# Changing a minibinder against an HNH endonuclease motif protein

Our target is an HNH endonuclease signature motif containing protein from Nocardioides sp.

Target sequence: RRHLAGIAGSGTSEVVVTRVVHTYVHLTPDSPVAEVEAGNTLAPVERVAEWCRTAGTKVIIRPVLDLATQHTRDGYVPSETMREQAILVNRTCVHPWCERPARACDLDHITPYNPNDNTDSPPGQTTSTNLAPLCRHHHRLKTHNGWQYQHLEPSVFLWTSPAGRTYLRTPTGTVAVPRARPTPSAIAS

Starting minibinder: QYNMAKLFEDFKVWMRRKGLSPLSLDPTELFKIIRKFGKEYGLSEDEAIVFFEYVYDILEQAEAQQ

In silico complex, binder last:
């Protein structure tokens, strides 16, 4: 289109294709690198700063001051602060070998929520230390298909499959625990 | 849903076609291989884990007999 060439700066008319991208970027003080959730990648903080300076960019800042501070809420639904803490503590679904981003996950109560004790909002069961991300698929396995887990310490989970095999999920990965075997002397007899 | 013995035979054929080395008892490495196989054969993530457990039990039991 010849009219596209009428702008002095380009010599052509520009066709603007606008694509809206919503992403979360995790910044830590004094770190030169930020974690970008879109694409599960790292970016220099200077590049993030360039993005923020770009016209038309909307920046929303959500500080997470202390990952170790327990936040507690009555009722089942986690607060926004609890959600962000859970996502930052466990960056993916915590099921063995799962790599789905925590933000795409459900937040599961590690100690199961028990509405039978009280009304719809029993006190104290929803805490930031009692939430773990599970993708919808693995959440269904835990709820319906006999998968169980327990929290041993922050970001460390011991899973038991329906077949009785156990797995240790840590920040560095997943280890299948060798099956507990009867003593060898019993077998040799 | 799946016949695990049949699936295991298919898996062994698939490994041979891919030129993959003999199966490892390292569970992380074994699971990576089985996940790749499962994607090609249309297994869901949970079906891949169930199949992994089937295969790993066989390999673990065979190693214990050495």
């Amino acid at each position: 289109r010849r009219h596209l060439a009428g702008i002095a700066g380009s010599g052509t008319s520009e066709v603007v294709v606008t694509r809206v991208v919503h992403t979360y970027v995790h910044l830590t003080p004094d770190s030169p690198v930020a974690e970008v959730e879109a694409g599960n990648t790292l970016a220099p903080v200077e590049r993030v700063a360039e993005w923020c300076r770009t016209a038309g960019t909307k920046v929303i800042i959500r500080p997470v001051l202390d990952l170790a501070t327990q936040h507690t809420r009555d009722g089942y639904v986690p607060s926004e602060t609890m959600r962000e803490q859970a996502i930052l503590v466990n960056r993916t679904c915590v099921h063995p070998w799962c790599e789905r981003p925590a933000r795409a996950c459900d937040l599961d109560h590690i100690t199961p929520y028990n509405p039978n004790d009280n009304t719809d909002s029993p006190p104290g069961q929803t805490t930031s230390t009692n939430l773990a991300p599970l993708c919808r698929h693995h959440h269904r396995l835990k709820t319906h298909n006999g998968w169980q887990y327990q929290h041993l310490e922050p970001s460390v989970f011991l899973w038991t499959s329906p077949a009785g095999r156990t797995y240790l999920r840590t920040p560095t990965g997943t280890v299948a625990v060798p099956r507990a075997r009867p003593t060898p002397s019993a077998i040799a007899s | 849903q799946y016949n695990m013995a049949k699936l295991f035979e298919d898996f062994k054929v698939w490994m041979r076609r891919k030129g993959l080395s003999p199966l490892s008892l390292d569970p992380t490495e074994l699971f990576k291989i089985i996940r790749k196989f499962g994607k090609e054969y249309g297994l869901s993530e949970d079906e891949a884990i169930v199949f992994f457990e089937y295969v790993y039990d066989i390999l673990e039991q065979a190693e214990a007999q050495q």

Every structure and outcome here is a computational prediction, judged at the binding interface rather than measured.

1. We begin in the binder's second helix, with phenylalanine in place of Pro27. The variant ranks worse. Proline rests against the target's Trp97 and Ala176, and with phenylalanine the prediction finds no reliable pose. The larger ring may not fit where the compact proline sits, and we keep the starting sequence as the working design.

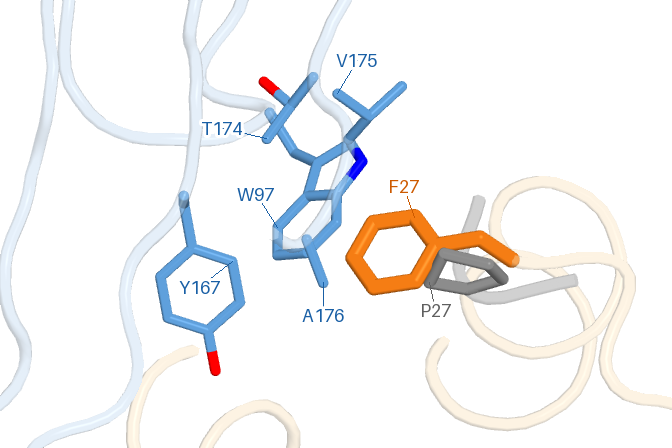
Phenylalanine (orange) in place of Pro27 (gray), with target residues including Trp97 and Ala176 in blue. Dashes in these pictures mark polar contacts in a single prediction; only those that persist from model to model count as bonds in the text.

2. In the third helix, we have tyrosine in place of Asp57, and predicted binding is reduced. Aspartate forms salt bridges with the target's Arg165 and Arg179, while the variant cannot be placed with confidence. A neutral ring presumably makes a poor substitute for a negative charge between two arginines.

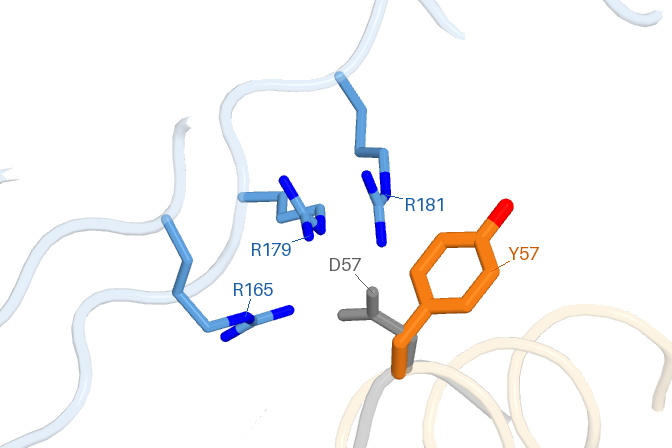
Tyrosine in place of Asp57, laid onto the earlier pose beside the target's Arg165 and Arg179.

3. One turn back along that helix comes leucine in place of Glu53. Predicted binding is essentially unchanged. Glutamate hydrogen bonds to the target's Ser161 and Tyr167 and lies against Arg165 and Tyr167. Leucine cannot make those bonds, and the binder docks differently, with leucine touching target residues Thr166 to Leu168 and Val175 to Val177. So the tie compares two different arrangements, and glutamate stays.

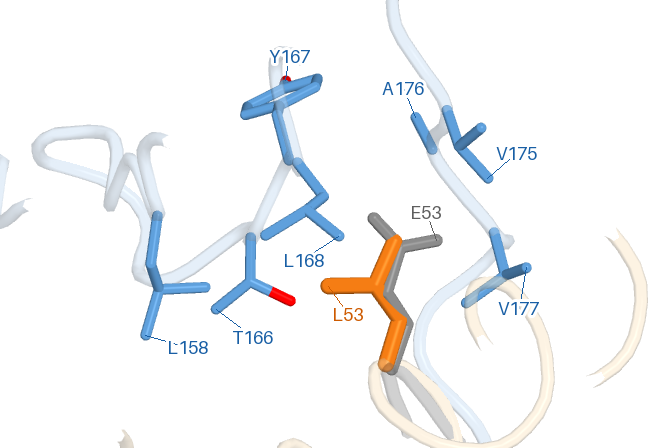
Leucine in place of Glu53 near the target's Tyr167, Leu168 and Val175, with the old binder laid onto the new pose.

4. At the same position, arginine in place of Glu53 comes out behind in the prediction. No dependable pose emerges to show what replaces glutamate's hydrogen bonds. The change reverses a charge right beside the target's Arg165, so repulsion is a reasonable explanation.

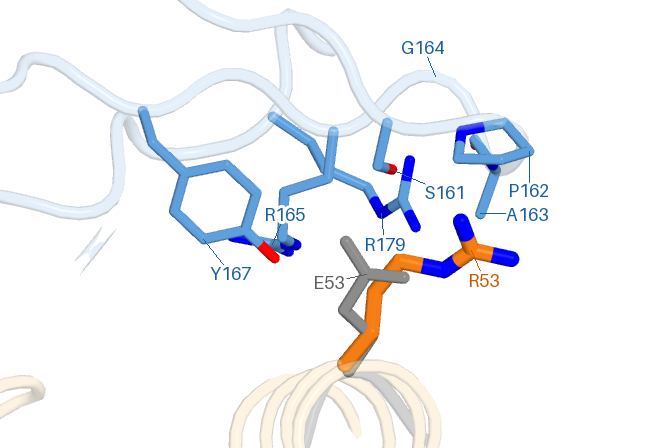
Arginine in place of Glu53, laid onto the earlier pose near the target's Ser161, Arg165 and Tyr167.

5. Now take methionine in place of Tyr56, also in the third helix. This is expected to enhance affinity. Tyrosine leans on the target's Arg165, which methionine only grazes. The binder shifts: its Phe52 picks up contact with the target's Ala176, while its Pro27 loses that contact. Perhaps the slimmer, flexible side chain lets the helix settle more comfortably. This variant becomes the working design.

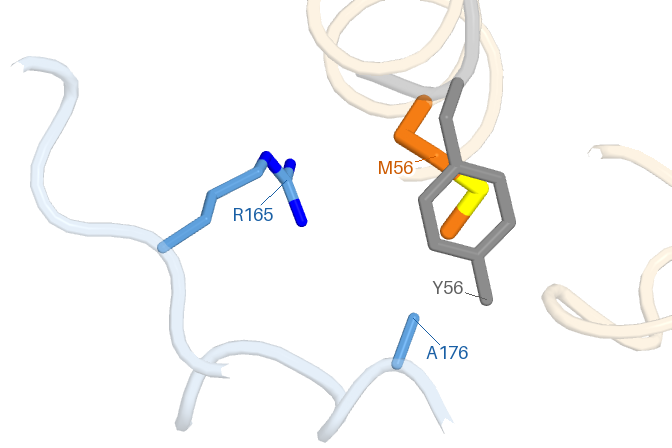
Methionine in place of Tyr56, with the target's Arg165 and Ala176.

6. A turn further on, alanine in place of Glu60 ranks far worse. Glutamate makes a salt bridge with the target's Arg165, and with only a methyl group here the pose becomes uncertain. Notice that the binder's Asp57 is still available to that arginine, which suggests that this basic patch needs both acids.

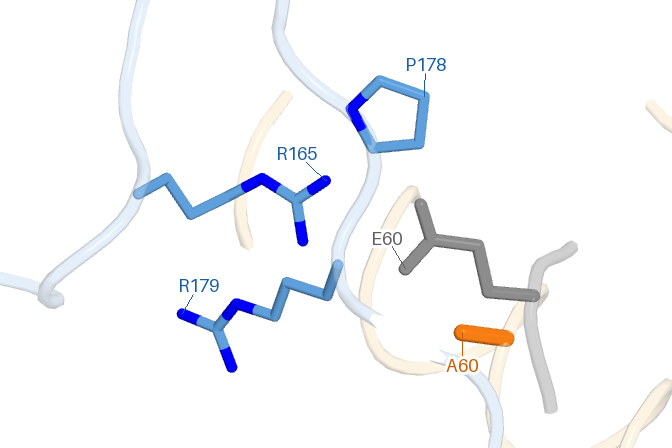
Alanine in place of Glu60, with the target's Arg165, Pro178 and Arg179.

7. With leucine in place of Phe52, in the third helix, predicted binding is improved. Phenylalanine sits against the target's Trp97, Tyr167 and Ala176, whereas leucine just brushes the two aromatic residues. Elsewhere, the binder's Pro27 regains the target's Ala176, and its Glu63 forms a salt bridge with the target's Arg181. The smaller side chain may give up local contact for a better overall fit. We carry leucine forward alongside Met56.

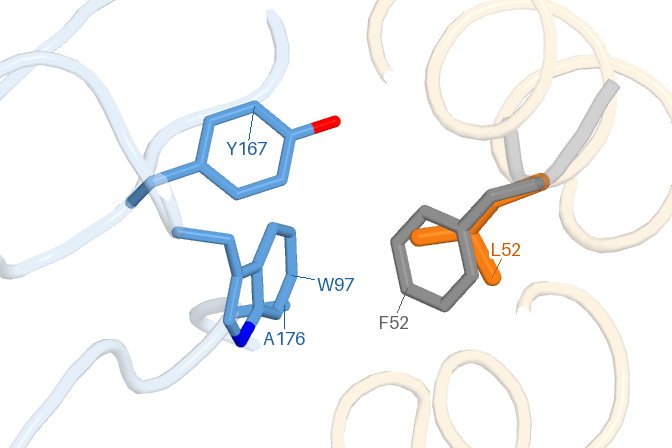
Leucine in place of Phe52, with the target's Trp97, Tyr167 and Ala176.

8. Staying there, methionine in place of Leu52 comes out far behind in the prediction. Yet it presses more fully on the target's Trp97 and Tyr167, and the binder's Met56 reaches the target's Ala176. The binder's Arg35 does lose its hydrogen bond to the backbone of target Trp97, but these contacts hardly explain so large a drop. With both phenylalanine and methionine, closer contact here goes with a lower rank than leucine's.

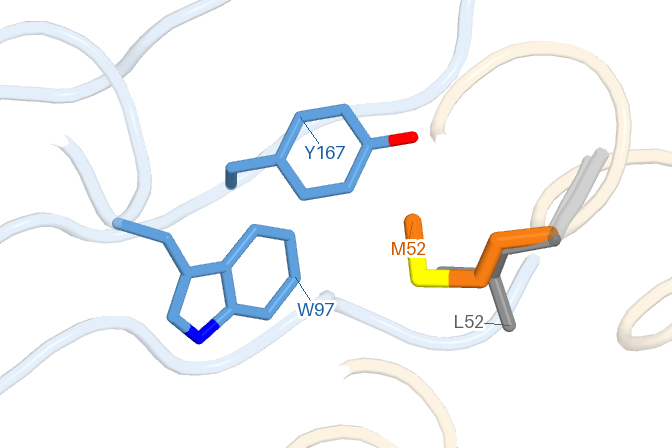
Methionine in place of Leu52, with the target's Trp97 and Tyr167.

9. Next is tyrosine in place of Asn3, in a loop at the binder's amino terminus. The variant ranks worse. Neither side chain keeps any consistent contact with the target, so the interface offers no explanation, and asparagine remains.

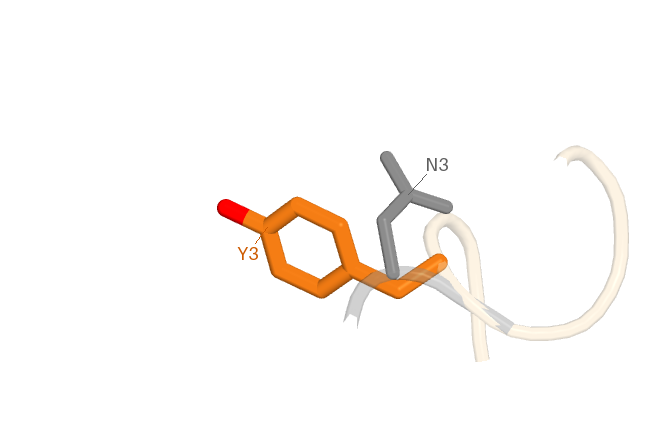
Tyrosine in place of Asn3, with no target residue close enough to be drawn.

10. Early in the third helix, glutamate in place of Asp46 is expected to reduce affinity. Aspartate hydrogen bonds to the target's His137 and His138, while glutamate simply lies against His137 and Leu141. The binder's Thr28 gains hydrogen bonds to the target's Trp97 and Thr174 backbone, but its Arg35 and Ile49 lose their contacts with Trp97. The charge is the same, so the extra methylene probably carries the carboxylate out of position for the histidines.

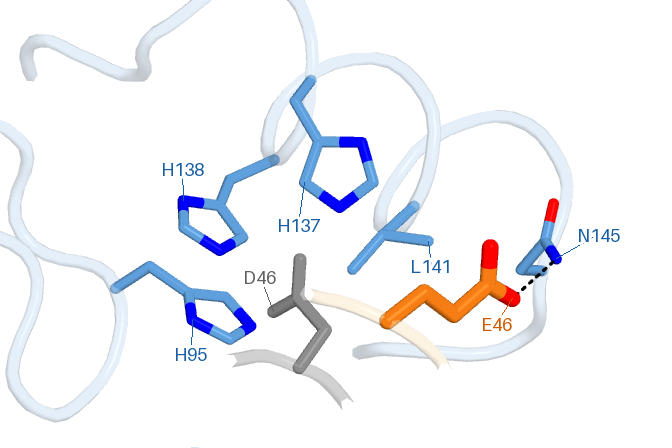
Glutamate in place of Asp46, with the target's His137, His138 and Leu141.

11. We turn to serine in place of Glu53, and predicted binding is greatly reduced. Glutamate's bonds to the target's Ser161 and Tyr167 give way to a complex with no trustworthy pose. Serine can hydrogen bond, but it is probably too short to reach those partners, and it lacks the greasy surface that leucine offers in the alternative pose.

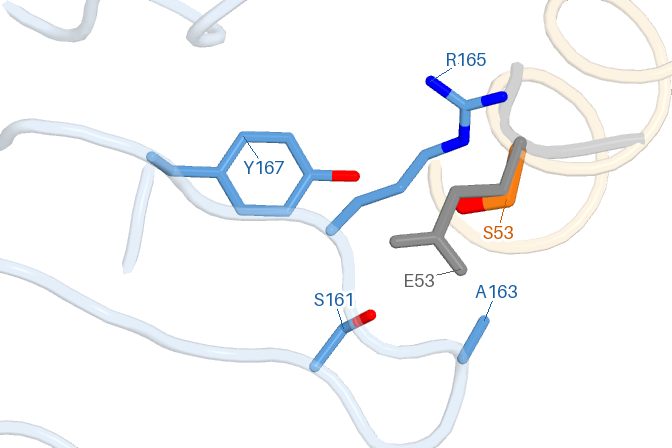
Serine in place of Glu53, laid onto the earlier pose near the target's Ser161, Arg165 and Tyr167.

12. Back in the second helix, aspartate in place of Pro27 comes out behind in the prediction. Proline now nestles against the target's Ala176 and Pro178, and aspartate keeps only a faint touch on Pro178. The binder's Asp46 adds packing on target His137, but its Arg35 loses the bond to target Trp97 and its Glu63 the bridge to target Arg181. Together with phenylalanine, this suggests a spot for something small and nonpolar.

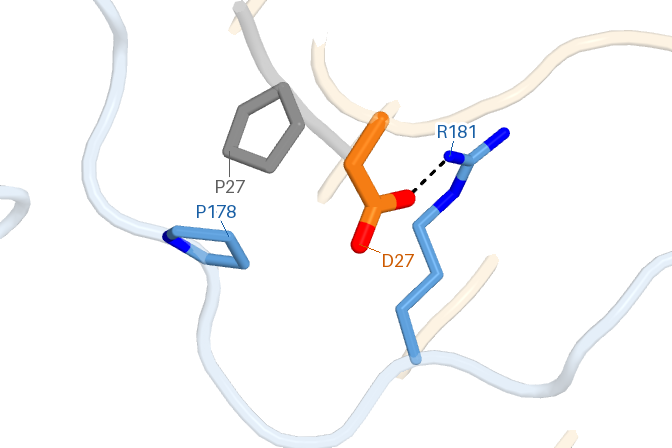
Aspartate in place of Pro27 near the target's Pro178 and Arg181, with the old binder laid onto the new pose.

13. Next door, arginine in place of Thr28 ranks worse. Threonine hydrogen bonds to the backbone of the target's Ala176, but arginine finds no lasting partner, and the binder's Pro27 slips off Ala176 too. New packing by the binder's Asp46, Met56 and Glu60 apparently does not compensate. A short side chain with a hydroxyl seems better suited to this target strand.

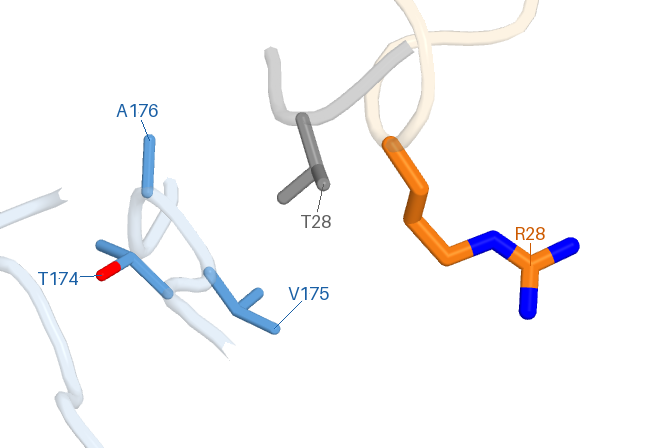
Arginine in place of Thr28, with the target's Thr174, Val175 and Ala176.

14. Here is arginine in place of Glu53 again, now with Leu52 and Met56 present. It ranks far worse. Once more, a glutamate bonded to the target's Ser161 and Tyr167 is exchanged for a residue that leaves the docking unresolved. Seeing this in both backgrounds supports the idea that positive charge is unwelcome beside the target's Arg165.

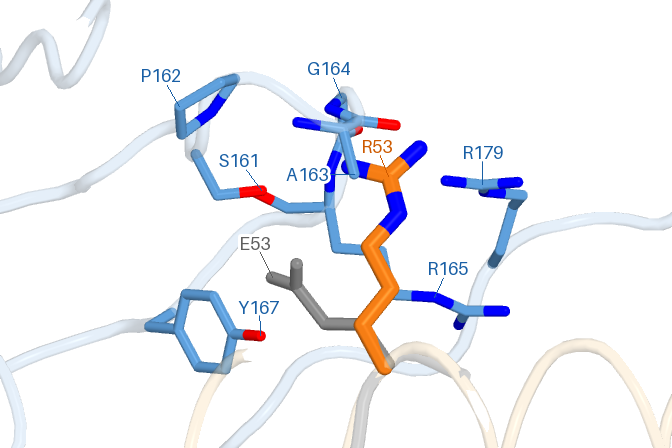
Arginine in place of Glu53, laid onto the working design's pose near the target's Ser161, Arg165 and Tyr167.

15. Consider phenylalanine in place of Ile49, in the third helix. The variant comes out ahead in the prediction. Isoleucine touches the target's Trp97 and Trp147; phenylalanine keeps both and adds Pro96 and Tyr167, so its ring plausibly fills this aromatic hollow better. The binder's Pro27 and Thr28 also close onto target Trp97, with Thr28 making a hydrogen bond, although its Arg35 loses the backbone bond there. Phe49 joins the working design.

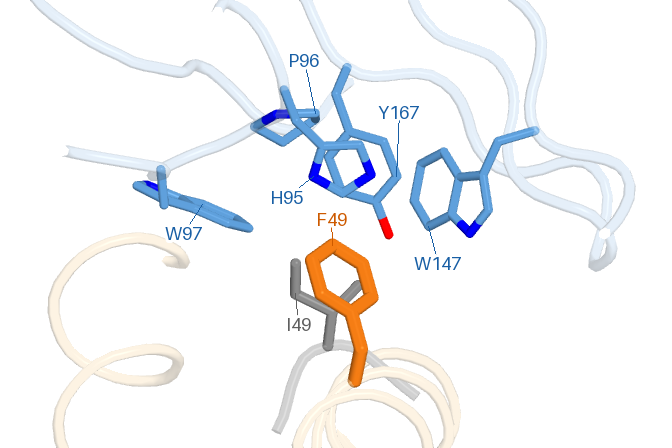
Phenylalanine in place of Ile49, with the target's Pro96, Trp97, Trp147 and Tyr167.

16. One turn along, phenylalanine in place of Glu53 is expected to reduce affinity sharply. The ring cannot reproduce glutamate's hydrogen bonds to the target's Ser161 and Tyr167, and no convincing pose is found. Leucine's earlier tie, in another background and another pose, evidently does not make this a site for just any hydrophobic residue.

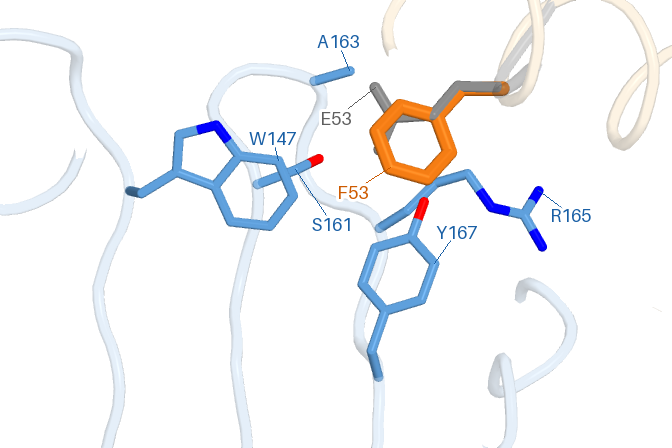
Phenylalanine in place of Glu53, laid onto the earlier pose near the target's Ser161, Arg165 and Tyr167.

17. In the second helix, isoleucine in place of Phe31 ranks far worse. Phenylalanine lies on the target's Trp97, whereas isoleucine meets Thr174, Val175 and Ala176. The binder's Pro27 and Thr28 also let go of target Trp97, though its Arg35 gains packing and a backbone bond there. A flat ring may be what holds this helix against the tryptophan.

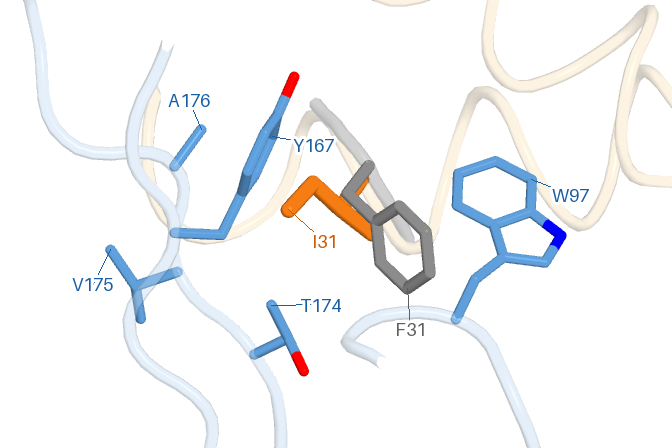
Isoleucine in place of Phe31 near the target's Trp97, Thr174, Val175 and Ala176, with the old binder laid onto the new pose.

18. With tyrosine in place of Phe31, predicted binding is about the same. Both rings rest on the target's Trp97, and the added hydroxyl finds no bonding partner on the target. That fits the idea that the aromatic ring is what counts here, and phenylalanine stays.

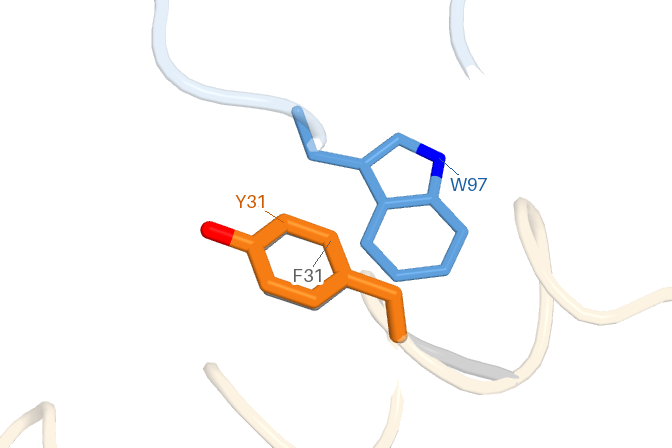
Tyrosine in place of Phe31, with the target's Trp97.

The best design overall is the one from variant 15, carrying Phe49, Leu52 and Met56. It ranks far better than the start, and its interface is predicted with confidence.

Final sequence: QYNMAKLFEDFKVWMRRKGLSPLSLDPTELFKIIRKFGKEYGLSEDEAFVFLEYVMDILEQAEAQQ

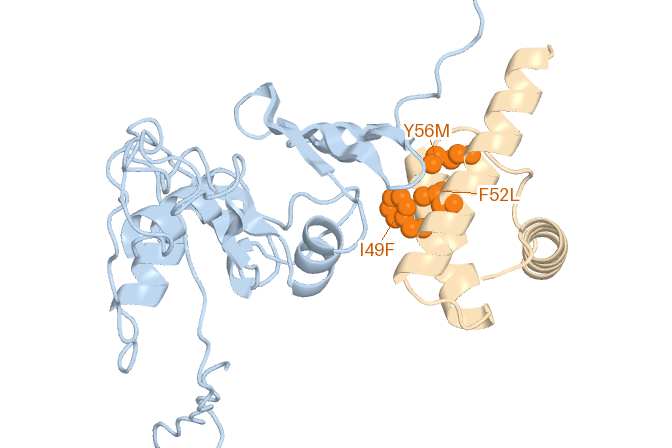
The final complex, with the target pale blue, the binder pale orange and the changed side chains at positions 49, 52 and 56 as orange spheres.

So what does this target want? Around its Trp97, the predictions favor a compact proline at binder position 27, a hydrogen-bonding threonine at 28 and an aromatic ring at 31. They favor phenylalanine at 49, among the target's Pro96, Trp97, Trp147 and Tyr167, but leucine at 52 and methionine at 56 over the original rings.

Around that core, they favor acids: the short Asp46 at the target's His137, Glu53 at its Ser161 and Tyr167, and Asp57 and Glu60 at its Arg165 and Arg179. The binder's Glu45 also pairs with the target's Arg100, though no variant tests it.

The predictions argue against bulk or charge at binder position 27, arginine at 28 or 53, losing the ring at 31, lengthening the acid at 46, methionine at 52, serine or phenylalanine at 53, and removing the negative charge at 57 or 60.